Biochemist: The target is an MmcQ/YjbR family DNA-binding protein from Euryhalocaulis.

Target sequence: MTLDEFNAACGALQATDLTHPFGPETFIWKVGGKMFAGGSQPAGQGFAKVSFKVPDDTFEILTQEDGVIPAPYMARAKWIQVATADGMANDAIADYLAFSHKTYAAKLTRAKRAELGLD

Starting minibinder: EELEEELEEIEEFLEEIIADLKEFIKENEDKLNKENLEEFLEFFEDMADDLVDNVLEQFDFKDDDEEFSPLFKEVDEEFDELKKEVRRKVEQ

This is the structural model for those sequences.
């Protein structure tokens, strides 16, 4: 998945905002103020390393596969990182981005979800 | 006895989280400036909250368990001190 493809997938999800806590080359996406995905492009690469939350049992399966690792510093929260171009198909990444987005949207108050149109 | 063993495990996980967050700050502090400081501190808080929430879920812990409340308050105070230290370094 390219960085442009990652940003397009995240931006297409409802009520999302983009931030750059580490400078302009790092992309952290939020839903209602809660981060749900991150991406950056390694220098000289045509793909983005992308990170997001997955279901607990899915985490154990996926991190055993080539090109998918526990996300640095976020493994305890069951985030993975797709660390190679072939680590995961774009369709699978998009599905997990939607799952991560839904997981963090569900942590917002009912009033906040209604305000953002997530209810 | 079993409760005391769970408390020790929870303490160990929370101490590991604090150590990981300190390392995270050290690895990224050279990227921080006055323009991105607030976004970084929000990211740090989100990161810390997610890590602690996973400990709560792993042990089927409920927020109203008073035996764990002082421990999580101590952890929250540690997080606040880390954020204050980062802010001081950038704003100098």
């Amino acid at each position: 998945m390219t960085l442009d493809e990652f940003n397009a997938a995240c931006g297409a999800l409802q009520a999302t905002d983009l931030t750059h806590p580490f400078g302009p080359e790092t992309f952290i996406w939020k839903v209602g103020g809660k981060m749900f995905a991150g991406g950056s492009q390694p220098a000289g690469q045509g793909f983005a390393k992308v990170s997001f939350k997955v279901p607990d049992d899915t985490f154990e399966i996926l991190t055993q596969e080539d090109g998918v690792i526990p996300a640095p510093y976020m493994a305890r929260a069951k985030w993975i990182q797709v660390a190679t171009a072939d680590g995961m198909a774009n369709d699978a990444i998009a599905d997990y981005l939607a799952f991560s987005h839904k997981t963090y949207a569900a942590k917002l108050t009912r009033a906040k979800r209604a305000e953002l149109g997530l209810d | 006895e079993e409760l005391e063993e769970e408390l020790e495990e929870i303490e160990e996980f929370l101490e590991e989280i604090i150590a990981d967050l300190k390392e995270f700050i050290k690895e990224n502090e050279d990227k921080l400036n006055k323009e991105n400081l607030e976004e970084f501190l929000e990211f740090f808080e989100d990161m810390a909250d997610d890590l602690v929430d996973n400990v709560l879920e792993q042990f089927d812990f409920k927020d109203d368990d008073e035996e764990f409340s002082p421990l999580f308050k101590e952890v929250d105070e540690e997080f606040d001190e880390l954020k204050k230290e980062v802010r001081r370094k950038v704003e100098q």

Structural biologist: The structures and changes in binding discussed here are all computed, not measured.

Biochemist: The first design combines p.Phe40Tyr and p.Leu51Met in the binder's second helix. Phe40 rests on target Phe22, and Leu51 on target Met74 and Arg76. What happens?

Structural biologist: The pair is predicted to diminish binding. Tyr40 still meets Phe22, but Met51 only grazes the target, and two hydrogen bonds to the target backbone disappear elsewhere. Looser packing may be responsible, though neither edit is isolated.

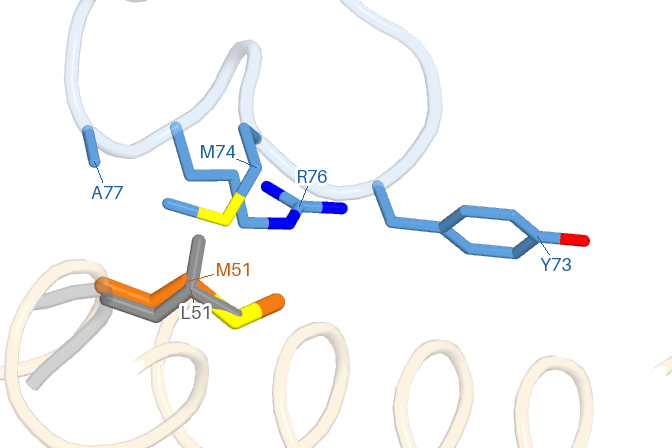
The p.Leu51Met edit near target Tyr73, Met74, Arg76 and Ala77, with the old side chain gray, the new one orange and target residues blue. Each close-up shows one of several predicted models, with close polar atoms joined by dashes; some don't hold up in repeat predictions, and the text doesn't count them.

Biochemist: What about p.Asp20Glu with p.Glu39Phe? Asp20, in the first helix, forms a salt bridge with target Arg76. Glu39 touches target Thr19 and Pro21 and hydrogen-bonds to the His20 backbone.

Structural biologist: This design comes out behind in the prediction. Glu20 loses the salt bridge, and Phe39 keeps only Pro21. Either lost polar interaction could matter.

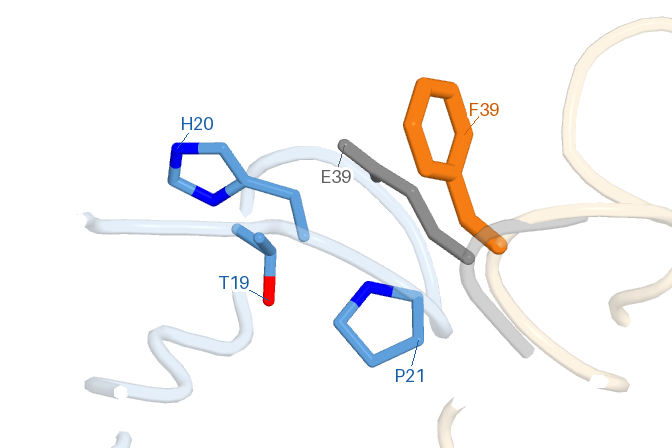
The p.Glu39Phe edit beside target Thr19, His20 and Pro21.

Biochemist: And p.Ala19Glu, at a first-helix position without lasting target contact?

Structural biologist: Predicted binding is essentially unchanged. The glutamate finds no partner either, and the starting design remains the incumbent.

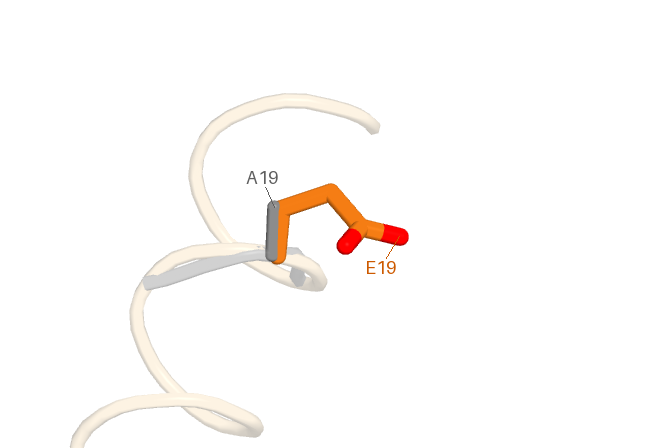
The p.Ala19Glu edit, with no target residue near enough to show.

Biochemist: Binder Asn36, in the second helix, lies against target Pro21. How does p.Asn36Leu fare?

Structural biologist: It is expected to reduce affinity sharply. The complex cannot be placed reliably, so there are no new contacts to interpret. Perhaps this spot needs a polar amide.

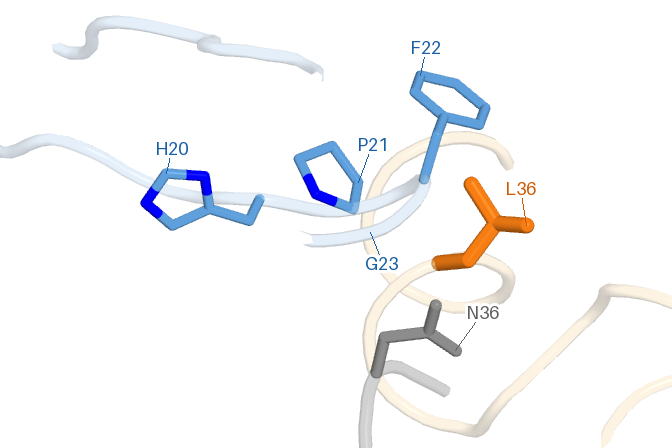
The p.Asn36Leu variant overlaid on the earlier pose, near target His20, Pro21, Phe22 and Gly23.

Biochemist: Now p.Leu32Val with p.Phe43Tyr. Leu32, in a binder loop, brushes target Pro21, while Phe43 nestles among target Pro21, Phe22, Ile28 and Met35.

Structural biologist: Together they are predicted to boost binding, giving a new incumbent. Val32 makes no lasting contact, Tyr43 keeps the same hydrophobic neighbors, and binder Lys31 reaches target Phe22. The patch seems to accommodate the hydroxyl, but the contacts don't reveal which edit helps.

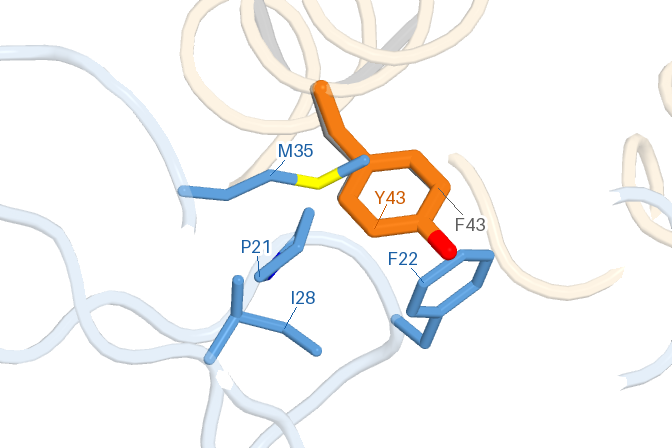
The p.Phe43Tyr edit among target Pro21, Phe22, Ile28 and Met35.

Biochemist: Take p.Glu39Arg, p.Phe40His and p.Asp46Glu. Glu39 and Phe40 contact the target's Thr19 to Phe22 stretch. Asp46 pairs with target Lys30, touches Met35 and hydrogen-bonds to its backbone.

Structural biologist: The design underperforms badly in silico. Arg39 loses Thr19, His40 loses Pro21, and Glu46 loses its packing against Met35, although their polar bonds survive. Thinner packing is plausible, as is a cost from reversing the charge at 39.

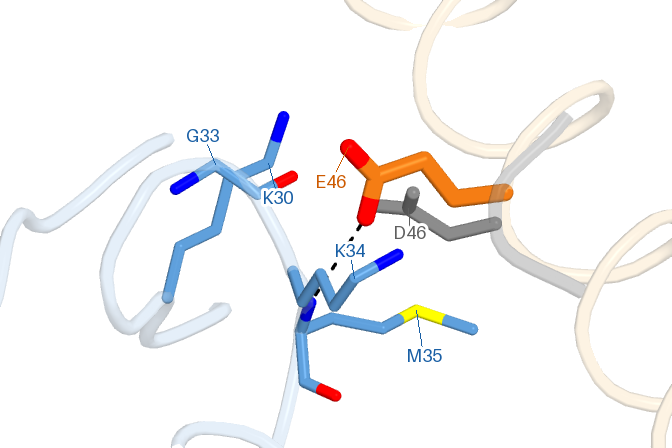
The p.Asp46Glu edit near target Lys30, Gly33, Lys34 and Met35.

Biochemist: How about p.Glu27Asp, p.Glu42His and p.Asn54His? Glu27 skims target Tyr73, Glu42 forms a salt bridge with target Lys30, and Asn54 touches target Arg76 and hydrogen-bonds to its backbone.

Structural biologist: That combination is expected to reduce affinity. Asp27 gains a hydrogen bond to Tyr73, and His54 spreads across Arg76, Ala77 and Lys78. However, the salt bridge at 42 and the backbone bond at 54 vanish, which may outweigh those gains.

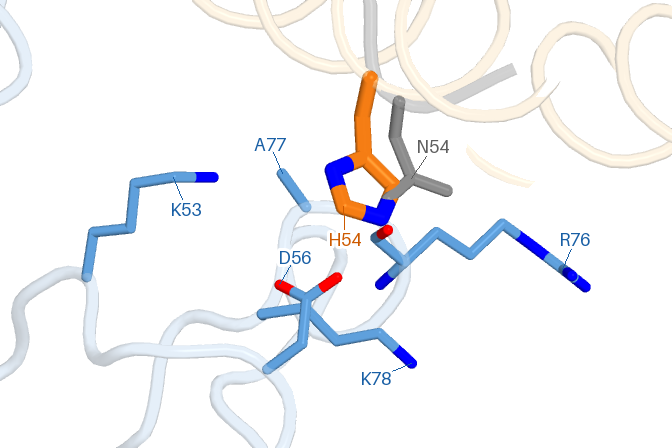
The p.Asn54His edit near target Lys53, Asp56, Arg76, Ala77 and Lys78.

Biochemist: Another design has p.Phe13Trp, p.Glu39Ser and p.Asn54Asp. Phe13 and Asn54 both touch target Arg76, and Glu39 has its hydrogen bond to target His20.

Structural biologist: It falls behind the incumbent in the prediction. Trp13 hardly reaches Arg76, Asp54 touches only Ala77, and Ser39 only Pro21. Serine is probably too short to stand in for glutamate, but the hold on Arg76 loosens too.

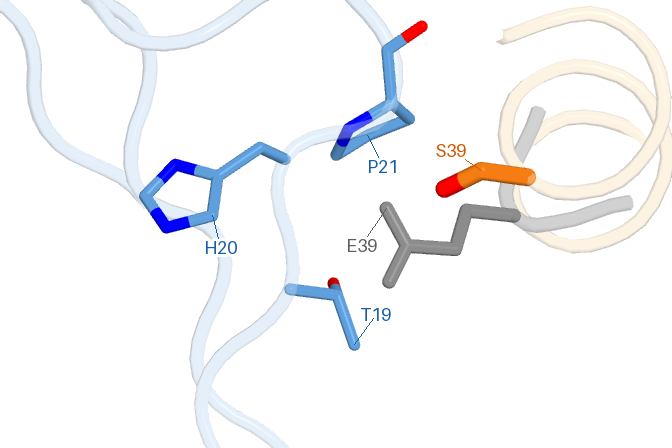
The p.Glu39Ser edit beside target Thr19, His20 and Pro21.

Biochemist: What does p.Asp46Gln do alone? Asp46 still engages target Lys30 and Met35.

Structural biologist: It outperforms the incumbent in silico and replaces it. Gln46 gives up the salt bridge, keeps both the packing and the backbone bond with Met35, and adds contact with target Lys34. A longer, neutral amide apparently fits well enough to make the charge dispensable.

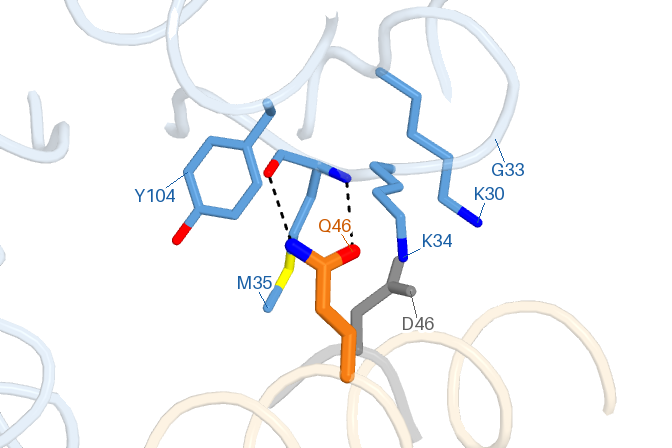
The p.Asp46Gln edit near target Lys30, Gly33, Lys34, Met35 and Tyr104.

Biochemist: And p.Asn28Lys, where the first helix meets target Phe22?

Structural biologist: The prediction is diminished binding. Lys28 still touches Phe22, but binder Asn36 loses a hydrogen bond to the backbone of target Pro21, so the cost may be indirect.

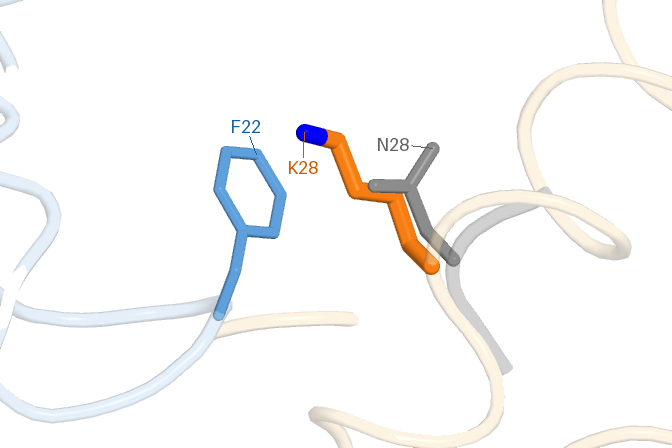
The p.Asn28Lys edit beside target Phe22.

Biochemist: Consider p.Ala19Glu, p.Glu39Asp and p.Leu51Glu. Ala19 has no partner, Glu39 bonds to the backbone of target His20, and Leu51 leans on target Arg76.

Structural biologist: This set underperforms in silico. Glu19 stays free, while Glu51 gains a salt bridge with Arg76 and hydrogen bonds to the backbone of Arg76 and Ala77. The shorter Asp39 keeps Thr19 and Pro21 but loses the His20 bond, a possible cause that isn't isolated here.

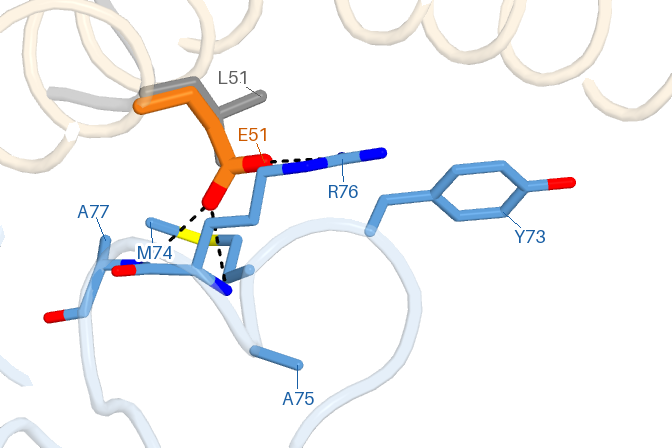
The p.Leu51Glu edit near target Tyr73, Met74, Ala75, Arg76 and Ala77.

Biochemist: What if p.Leu51Glu comes with p.Glu45Thr and p.Asn54Ala? Glu45 has no lasting contact. Leu51 and Asn54 touch target Arg76, with Asn54 bonded to its backbone.

Structural biologist: This design is expected to enhance affinity and becomes the incumbent. Glu51 makes the same salt bridge and backbone bonds, and also touches target Met74. Ala54 loses its hydrogen bond but stays against Arg76, and Thr45 is free. Glutamate may take over the polar role of Asn54, this time with Glu39 intact, though the three edits share the credit.

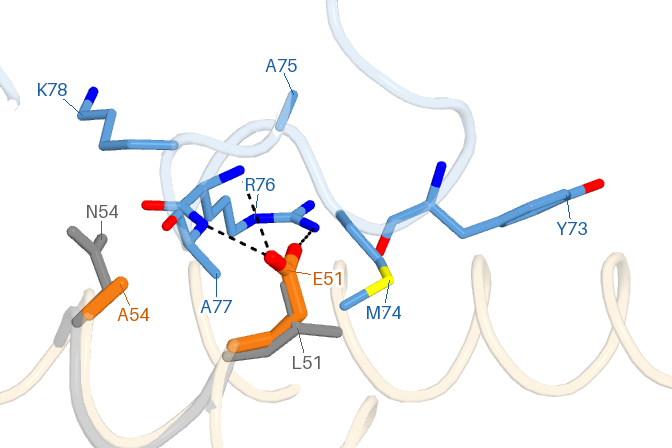
The p.Leu51Glu and p.Asn54Ala edits along target Tyr73 to Lys78.

Biochemist: Next come p.Asn28Lys, p.Lys31Tyr and p.Asp50Ile. Asn28 and Lys31 touch target Phe22, while Asp50 lies against target Tyr104 and hydrogen-bonds to it.

Structural biologist: The design comes out far behind in the prediction. Lys28 keeps Phe22, Tyr31 loses it, and binder Asn36 lets go of target Pro21. Ile50 trades its hydrogen bond for packing with target Met35, Met74, Trp79 and Tyr104. Any of the three could contribute.

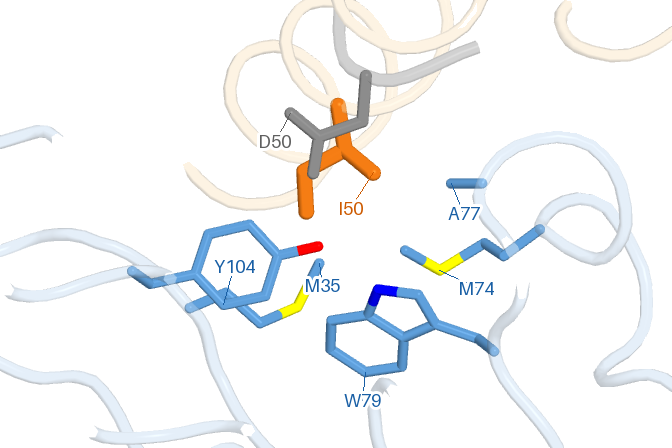
The p.Asp50Ile edit among target Met35, Met74, Ala77, Trp79 and Tyr104.

Biochemist: And p.Asp50Ile alone, changing only that partner of target Tyr104?

Structural biologist: It is predicted to diminish binding greatly. Ile50 has the same hydrophobic neighbors but cannot hydrogen-bond to Tyr104, and distant contacts with target Pro21, Phe22 and Tyr73 fall away. The extra packing probably fails to repay the lost bond and may shift the binder.

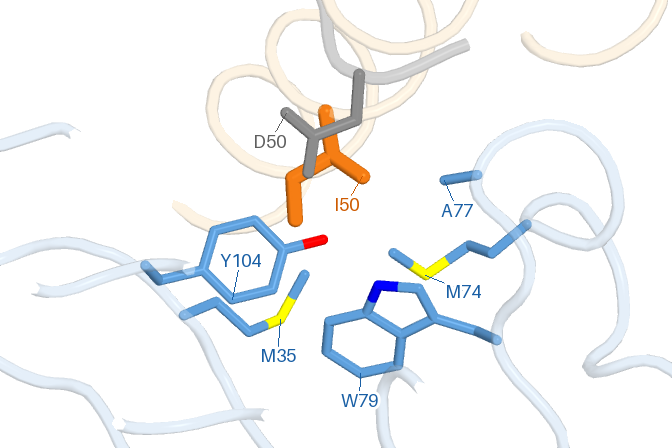
The p.Asp50Ile edit alone, among target Met35, Met74, Ala77, Trp79 and Tyr104.

Biochemist: How about p.Lys31Tyr alone, where the lysine rests on target Phe22?

Structural biologist: Expected affinity is reduced. Tyr31 scarcely meets Phe22. Lysine's flexible chain may settle against that ring more easily than a rigid aromatic group can.

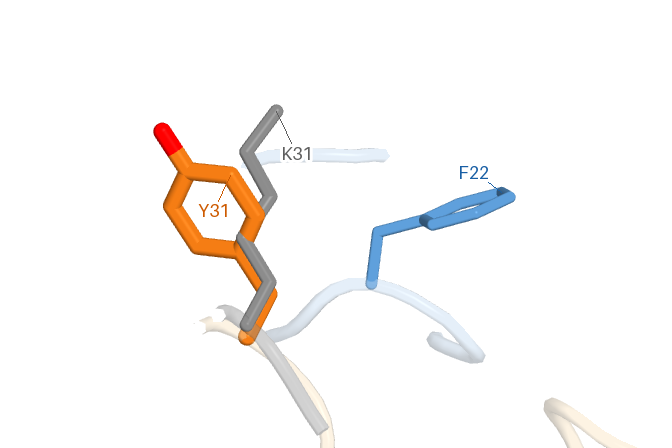
The p.Lys31Tyr edit beside target Phe22.

Biochemist: And p.Leu21Val, at a first-helix position with no lasting target contact?

Structural biologist: It underperforms in silico. Val21 has no target partner either, so the contacts don't explain this. Valine suits helices less well and might weaken the binder's own fold.

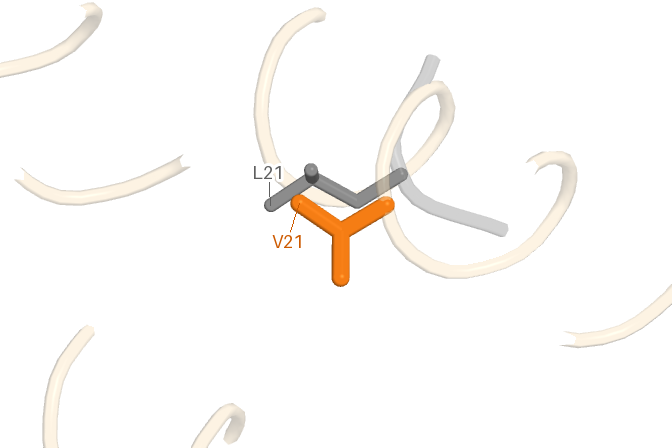
The p.Leu21Val edit, with no target residue near enough to show.

Biochemist: Which design is best overall?

Structural biologist: The one carrying p.Leu32Val, p.Phe43Tyr, p.Glu45Thr, p.Asp46Gln, p.Leu51Glu and p.Asn54Ala. It comes out far ahead of the start in the prediction, with a confidently modelled interface.

Its sequence: EELEEELEEIEEFLEEIIADLKEFIKENEDKVNKENLEEFLEYFTQMADDEVDAVLEQFDFKDDDEEFSPLFKEVDEEFDELKKEVRRKVEQ

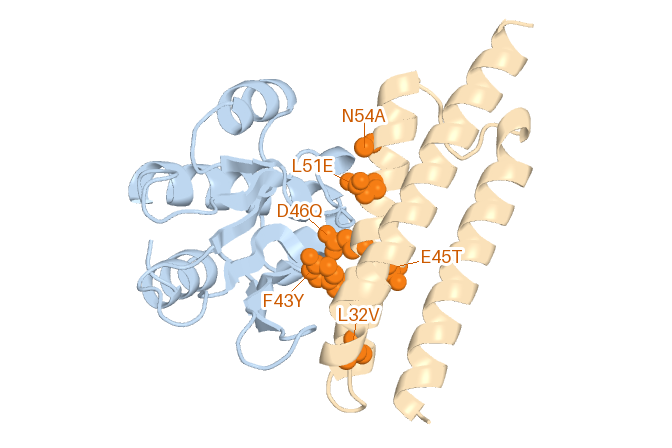
The final complex, with the target pale blue, the binder pale orange and side chains that differ from the start as orange spheres.

Biochemist: So what does this target want from a binder?

Structural biologist: The predictions favor a hydrophobic center with well-placed polar bonds around it. An aromatic at binder position 43 sits among target Pro21, Phe22, Ile28 and Met35, while binder Phe24, Asn28, Lys31 and Phe40 surround Phe22. Binder Asn36, Glu39 and Gln46 hydrogen-bond to the target backbone at Pro21, His20 and Met35.

They also favor acids on the binder: Asp50 for target Tyr104, Glu42 for target Lys30, and Asp20 and Glu51 for target Arg76, with Glu51 coming out ahead in the design that also has Thr45 and Ala54.

They disfavor hydrophobic replacements for binder Asn36 and Asp50 most clearly, and also lysine at 28, tyrosine at 31 and valine at 21. Every design replacing Glu39 falls behind in the prediction, though always alongside other edits, so keeping it is prudent.